# Nanobody swaps against a LysR family transcriptional regulator

Target, from Actinomycetes: MPHSEPDASTAPLDISLLRTFLAVHRAGSFTAAARLLGLSQPTVTTQMRSLEEQLGRELFERQPRGVVPTSVADELAAEVAAPLDALAAVADRRGAGADQPPDRSE

Starting nanobody: EVQLVESGGGLVQAGGSLRLSCAASGSISSDNNIRWYRQAPGKQRELVASINDDGTKIYVDSVKGRFTISRDNAENTLYLQMNSLKPEDTAVYYCWDADITKLTLAYWGQGTQVTVSS

Co-folded model of the target and the binder:
């Protein structure tokens, strides 16, 4: 049974959106974040606009050459970086920490 | 494993200049984004400037036209030239590096104090 609650205070922070957000924050541009995530640039742009609408706050000031994070974005990145890095580290350990048959390592 | 060491901080009068350096003691690839952040007492850490992997430079509005970020890939060193310093630039300045290809690791330097007196 799904146990999620329809609660505005807990529902808007989709992990997928937060991962895209952190990639944009670290990469400094929507294009570089899209490349890192295997997404199109329009998808990244749409996801960041959606996250901004959910938070009611701007996260990035767009510039011709990239983006400047707002203070809200820097705060959010500081709050989510460790959890998301921990999840990424779990994936890395699984991919790196086991001897596997050669056909699995490609 | 990258270790980042900032230097070049100090006390300077308003209107003055300082140049900060951030030396990396491990391998830094061109795939990393490198940034300067700062944190004033009682305030949140904030981005100052960054260089993307393609060499594109990004600055926050409060420092545009006054600060210049640069990178010397041969020396594994990042610089921040700070001109026309103001008392509100007083902060601990941190170098930051992340391998943007995996979202897995970010490294902070220890910080260098910049104090701008009026």

The site spans the target's helical stretch around Arg26 and Ala27, nearby Leu36, a loop and strand from Arg65 to Pro69, and a helix carrying Glu75 and Asp85. Numbering is sequential along each chain, without an antibody scheme. All structures and binding effects here are computed, and none is measured. Each step modifies the running best, initially the starting nanobody.

## R35I

Consider R35I: predicted affinity falls sharply. In CDR1, the binder's Arg35 hydrogen-bonds to the backbone of target His25 and Arg26 and rests against Arg26. Isoleucine's side chain cannot donate those bonds, which may explain why the variant has no reliable pose.

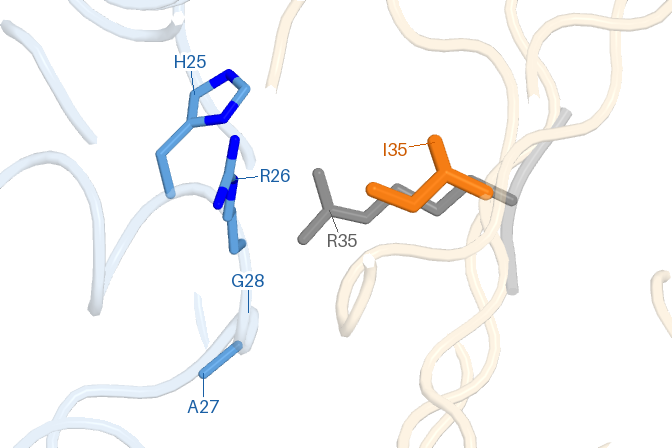
R35I overlaid on the earlier pose near target His25 and Arg26, with the old side chain gray, the new one orange and target residues blue. The close-ups each come from a single predicted structure, whose polar contacts are dashed; the text goes by what most predictions agree on, which may be fewer bonds.

## N33G and I100L

The N33G and I100L variant shows reduced predicted binding. Glycine removes a CDR1 side chain that hydrogen-bonds to the backbone of target Arg26 and Ala27, while leucine reshapes the CDR3 contact with target Leu36. The pose is uncertain, and either swap could be responsible.

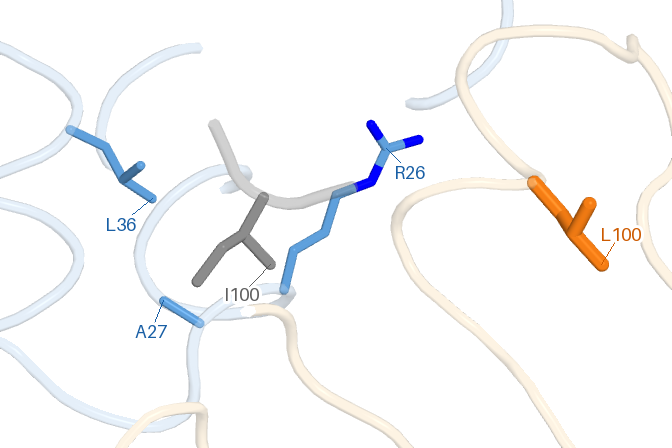
I100L overlaid on the earlier pose near target Arg26, Ala27 and Leu36.

## T56S, I58P, I100K and T104W

Together, T56S, I58P, I100K and T104W are a major setback for predicted binding. The original residues touch target Arg65, Gly66, Leu36 and Ala88, respectively. Proline may distort CDR2, and lysine brings charge to a nonpolar contact, but no dependable pose emerges to test either idea.

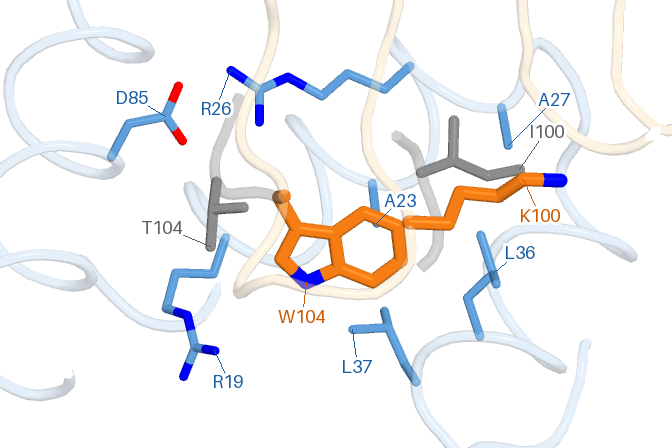
T104W and I100K with target Arg19, Arg26, Leu36 and Asp85.

## N33I, T56D, I58L and I100R

With N33I, T56D, I58L and I100R, the modelled complex seems far more loosely bound. The binder gives up Asn33's hydrogen bonds and puts charges where it touched target Arg65 and Leu36. Its placement becomes unreliable, and no single cause can be identified.

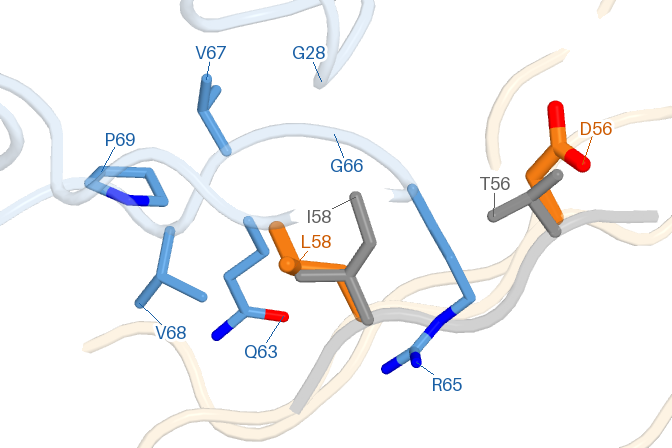
I58L and T56D overlaid on the earlier pose near target Arg65 and Gly66.

## I100V and T104F

Carrying I100V and T104F, the binder is predicted to bind more weakly than the running best. Valine shortens the side chain against target Leu36, and phenylalanine enlarges the one against target Ala88. Either could spoil CDR3's fit, though the new pose is unresolved.

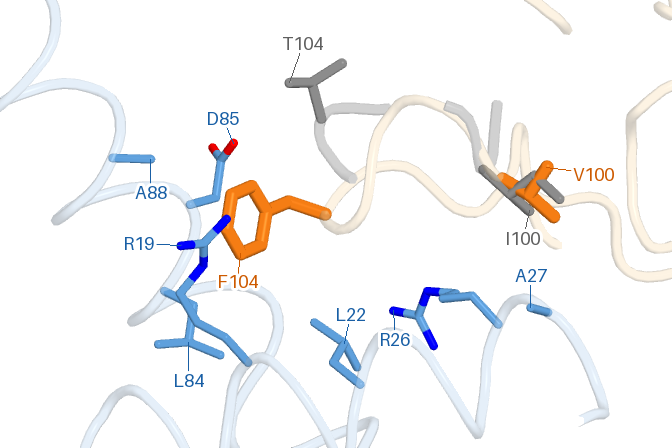
T104F and I100V with target Arg26, Ala27, Asp85 and Ala88.

## N52T, D53Y, T101Q and L103S

Consider N52T, D53Y, T101Q and L103S: predicted affinity is lowered. The binder's Asn52 and Thr101 only graze the target, but its Asp53 forms a salt bridge with target Arg35 and its Leu103 lies against target Ala23. Losing that charge and nonpolar bulk plausibly hurts, although no trustworthy pose confirms it.

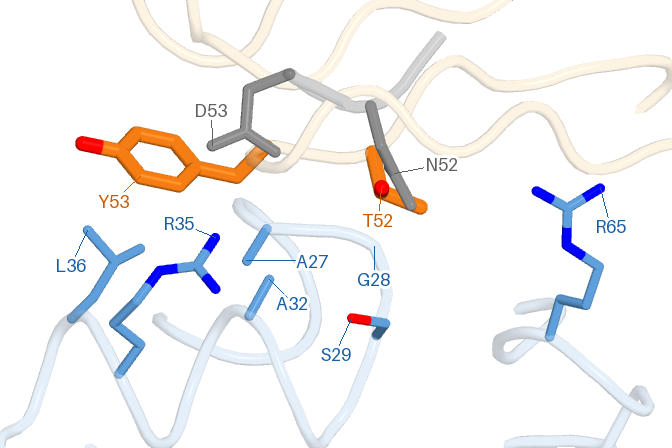
D53Y and N52T with target Gly28, Arg35 and Arg65.

## N33V, N52L, L105K and A106D

The N33V, N52L, L105K and A106D variant shows greatly improved predicted binding and becomes the running best. The binder's Val33 keeps the contact with target Ala27 without asparagine's hydrogen bonds, and Leu52 settles against target Gly28, which asparagine only brushed.

In CDR3, Asp106 turns a faint contact with target Arg26 into a salt bridge. Lys105 comes lightly against target Arg26 and Asp85, where leucine had no steady partner. Better nonpolar fit and charge pairing may both contribute, but no swap is isolated.

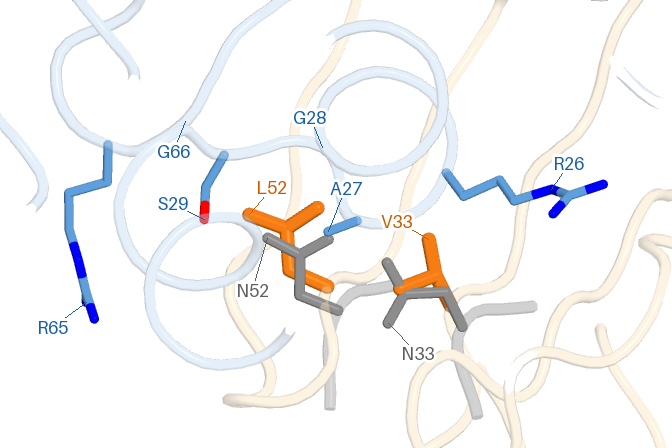
N33V and N52L with target Arg26, Ala27 and Gly28.

## R35Q

Introduced into this binder, R35Q is a severe setback for predicted binding and leaves the pose undefined. Glutamine can donate hydrogen bonds, but it is shorter than arginine and uncharged. Polarity alone appears insufficient to engage the target backbone around His25.

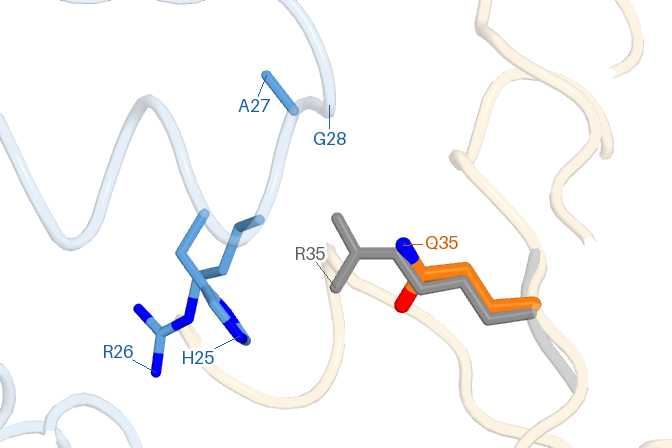
R35Q overlaid on the earlier pose near target His25 and Arg26.

## V33F, L52S, T56L and I58L

With V33F, L52S, T56L and I58L, the modelled complex seems much more loosely bound. The binder's Phe33, Leu56 and Leu58 still meet target Ala27, Arg65 and Gly66, with Leu58 adding Gln63, and Thr104 gains contacts around target Asp85. However, Ser52 loses target Gly28 and Ile100 leaves target Ala27. Poorer coverage of that patch may outweigh the gains.

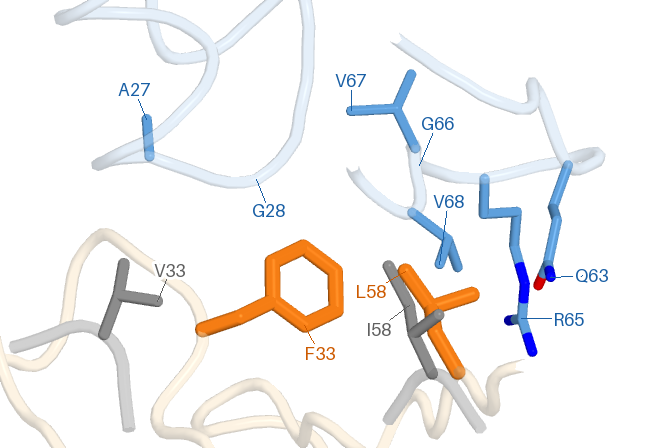
I58L and V33F with target Ala27, Gln63 and Gly66.

## K105E

Carrying K105E, the binder is predicted to bind far more weakly than the running best. Lysine's contacts here are slight, yet glutamate yields no credible pose. Repulsion from the target's nearby Asp85 is a reasonable inference.

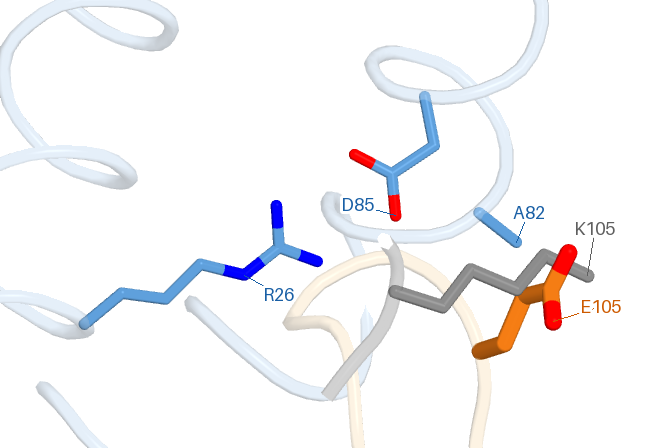
K105E overlaid on the earlier pose near target Arg26 and Asp85.

## R35H

Consider R35H: predicted affinity drops steeply, with no settled pose. Like isoleucine and glutamine, histidine lacks arginine's length and dependable positive charge. All three results suggest that the target backbone at His25 and Arg26 needs a long, charged hydrogen-bond donor.

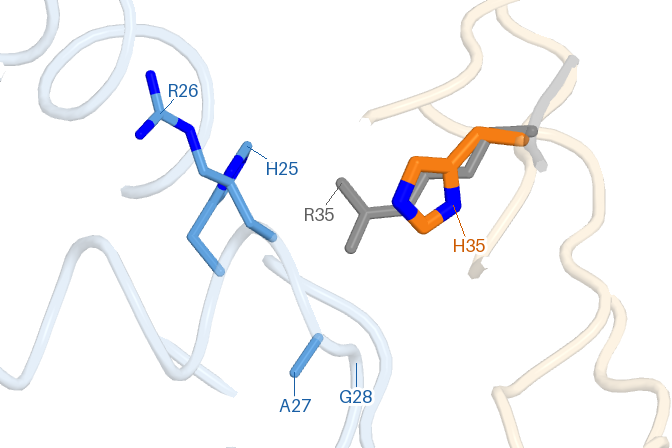
R35H overlaid on the earlier pose near target His25 and Arg26.

## I58L and L103Y

The I58L and L103Y variant shows essentially unchanged predicted binding and is not kept. The binder's Leu58 still meets target Gly66. Tyr103 trades target Leu36 for a broad patch including Leu22, Arg26 and Ala81, and hydrogen-bonds to target His25. Meanwhile, the binder's Arg35 loses its bond to target Arg26, and Trp96 and Leu47 lose contacts, so gains and losses may cancel.

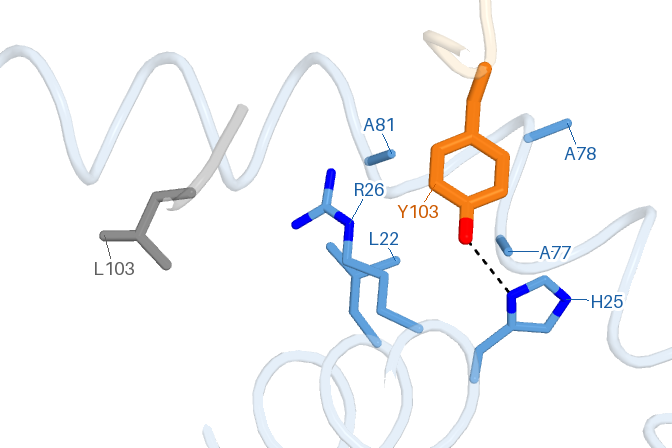
L103Y with target Leu22, His25, Arg26 and Ala81, the old binder overlaid on the new pose.

## D106Y

Introduced into this binder, D106Y improves predicted binding and joins the running best. The salt bridge with target Arg26 gives way to a ring against target Ala81. The binder's Thr104 also reaches Ala81 and hydrogen-bonds to target Asp85, and Val33 gains target Arg26, though Leu47 leaves target Pro69. Seating CDR3 against the helix seems worth more than the charge pair.

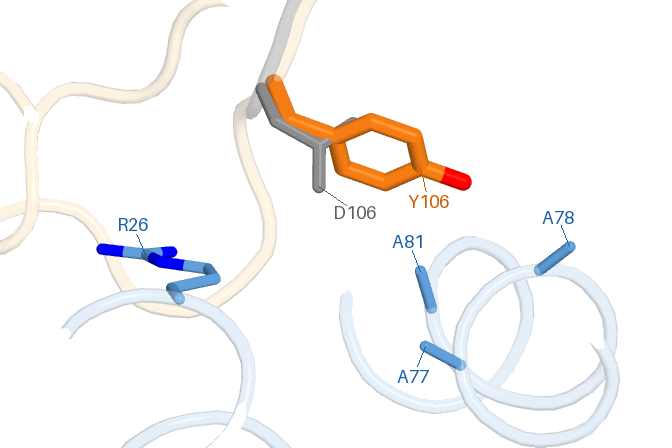
D106Y with target Arg26, Ala78 and Ala81.

## I58T and K105R

With I58T and K105R, the modelled complex seems far more loosely bound. The binder's Ile58 lies against target Gln63 and Gly66, where the smaller threonine makes only glancing contact. Lys105 by now forms a salt bridge with target Asp85, which arginine fails to keep despite its charge. Either loss could matter.

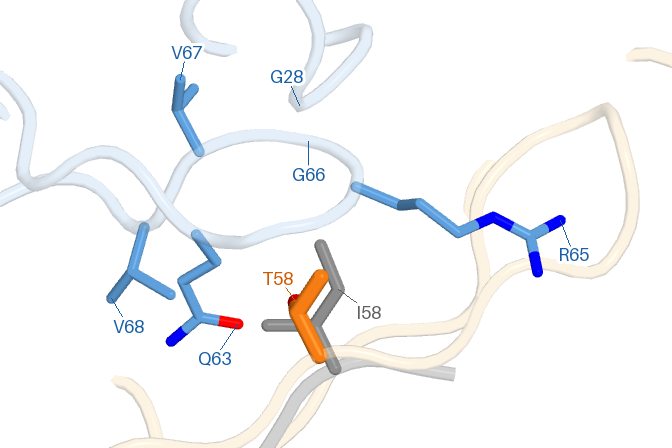
I58T with target Gln63, Arg65, Gly66 and Val68.

## L52I

Carrying L52I, the binder is predicted to bind more weakly than the running best. Both isomers touch target Gly28, so the contacts do not explain the difference. Isoleucine's branch near the backbone may fit less comfortably.

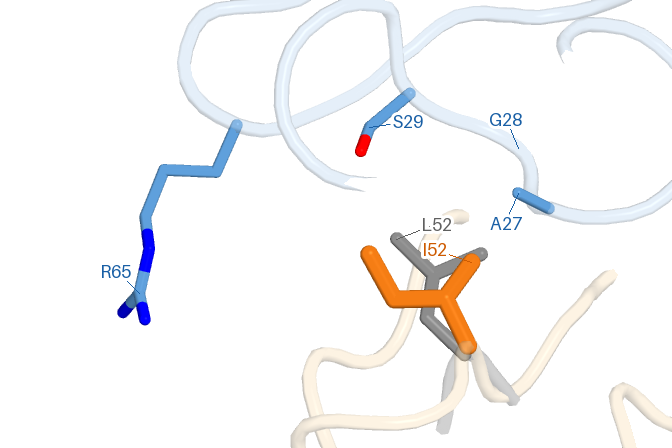
L52I with target Ala27, Gly28 and Ser29.

## L52D, I58M, Y59R and K105R

Consider L52D, I58M, Y59R and K105R: predicted affinity is greatly lowered. Aspartate puts charge at the nonpolar contact with target Gly28, methionine and Arg59 alter CDR2 beside target Gln63, and Arg105 replaces the lysine paired with target Asp85. The pose is too uncertain to separate their effects.

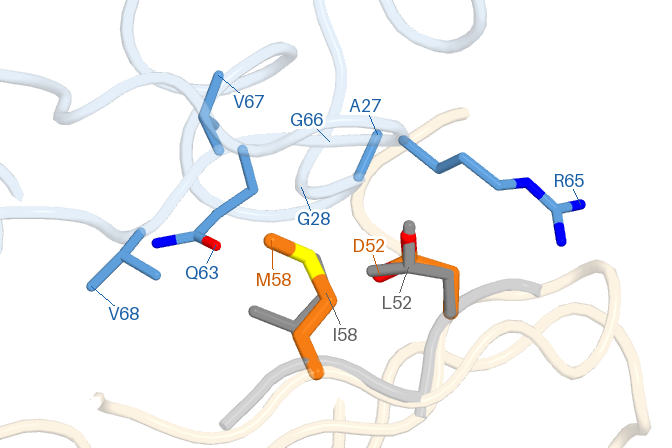
I58M and L52D overlaid on the earlier pose near target Gly28, Gln63 and Gly66.

## N32S and K102M

The N32S and K102M variant shows improved predicted binding and becomes the running best. Neither position, in CDR1 and CDR3 respectively, touches the target steadily before or after. The binder's framework Val60 gains target Val68, but the contacts offer no direct explanation. An effect on loop shape is possible.

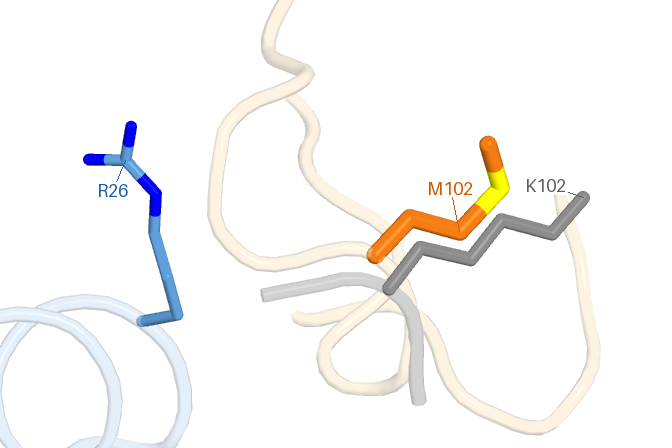
K102M with target Arg26.

## L52N, I100L, T104S and Y106D

Together, L52N, I100L, T104S and Y106D are a large setback for predicted binding. The binder's Asn52 hydrogen-bonds to the backbone of target Gly28, Asp106 restores the salt bridge with target Arg26, and Leu100 keeps isoleucine's partners. But Ser104 loses target Ala81, Leu84 and Asp85, and Leu103 leaves target Leu22 and Ala23. The new polar bonds apparently cannot repay the lost packing.

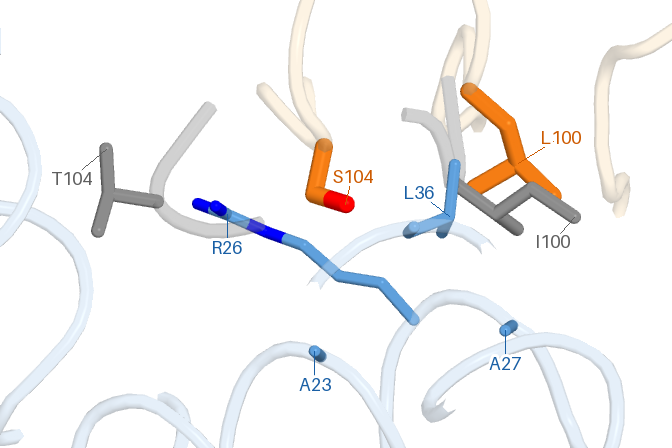
T104S and I100L with target Ala23, Arg26, Ala27 and Leu36, the old binder overlaid on the new pose.

## The overall best design

The best design carries N32S, N33V, N52L, K102M, L105K and A106Y. It is predicted to bind far better than the start, with a confidently modelled interface.

Its sequence: EVQLVESGGGLVQAGGSLRLSCAASGSISSDSVIRWYRQAPGKQRELVASILDDGTKIYVDSVKGRFTISRDNAENTLYLQMNSLKPEDTAVYYCWDADITMLTKYYWGQGTQVTVSS

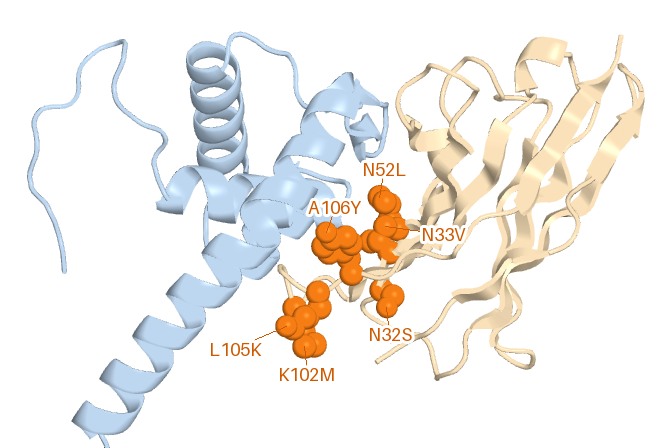
The final complex, with the target pale blue, the binder pale orange and side chains that differ from the start as orange spheres.

## What this target wants

The predictions favor a binder that surrounds the target's His25 to Gly28 stretch. Single swaps give the clearest preferences: arginine at binder position 35 for the His25 backbone, leucine over isoleucine at 52 against Gly28, and tyrosine over aspartate at 106, where the ring finally rests on Arg26. They also favor lysine over glutamate at 105, facing target Asp85.

Contacts and combined swaps more tentatively favor nonpolar residues at binder positions 33, 100 and 103, covering target Ala27, Leu36, Leu22 and Ala23, with Trp96 against target Arg26. The binder's Thr104 offers both packing and a hydrogen bond at target Asp85, while Thr56 and Ile58 cover target Arg65 and Gly66. The framework contributes too, with Tyr37 and Gln44 bonding to target Asp74 and Glu75, and Leu47 and Val60 meeting target Val68.

The predictions disfavor replacing the binder's Arg35, placing an acid at 105, or trading close packing for extra polar bonds. Arginine at 105, charges at 100 and small polar replacements for Leu52 also warrant caution, though they appear only alongside other swaps.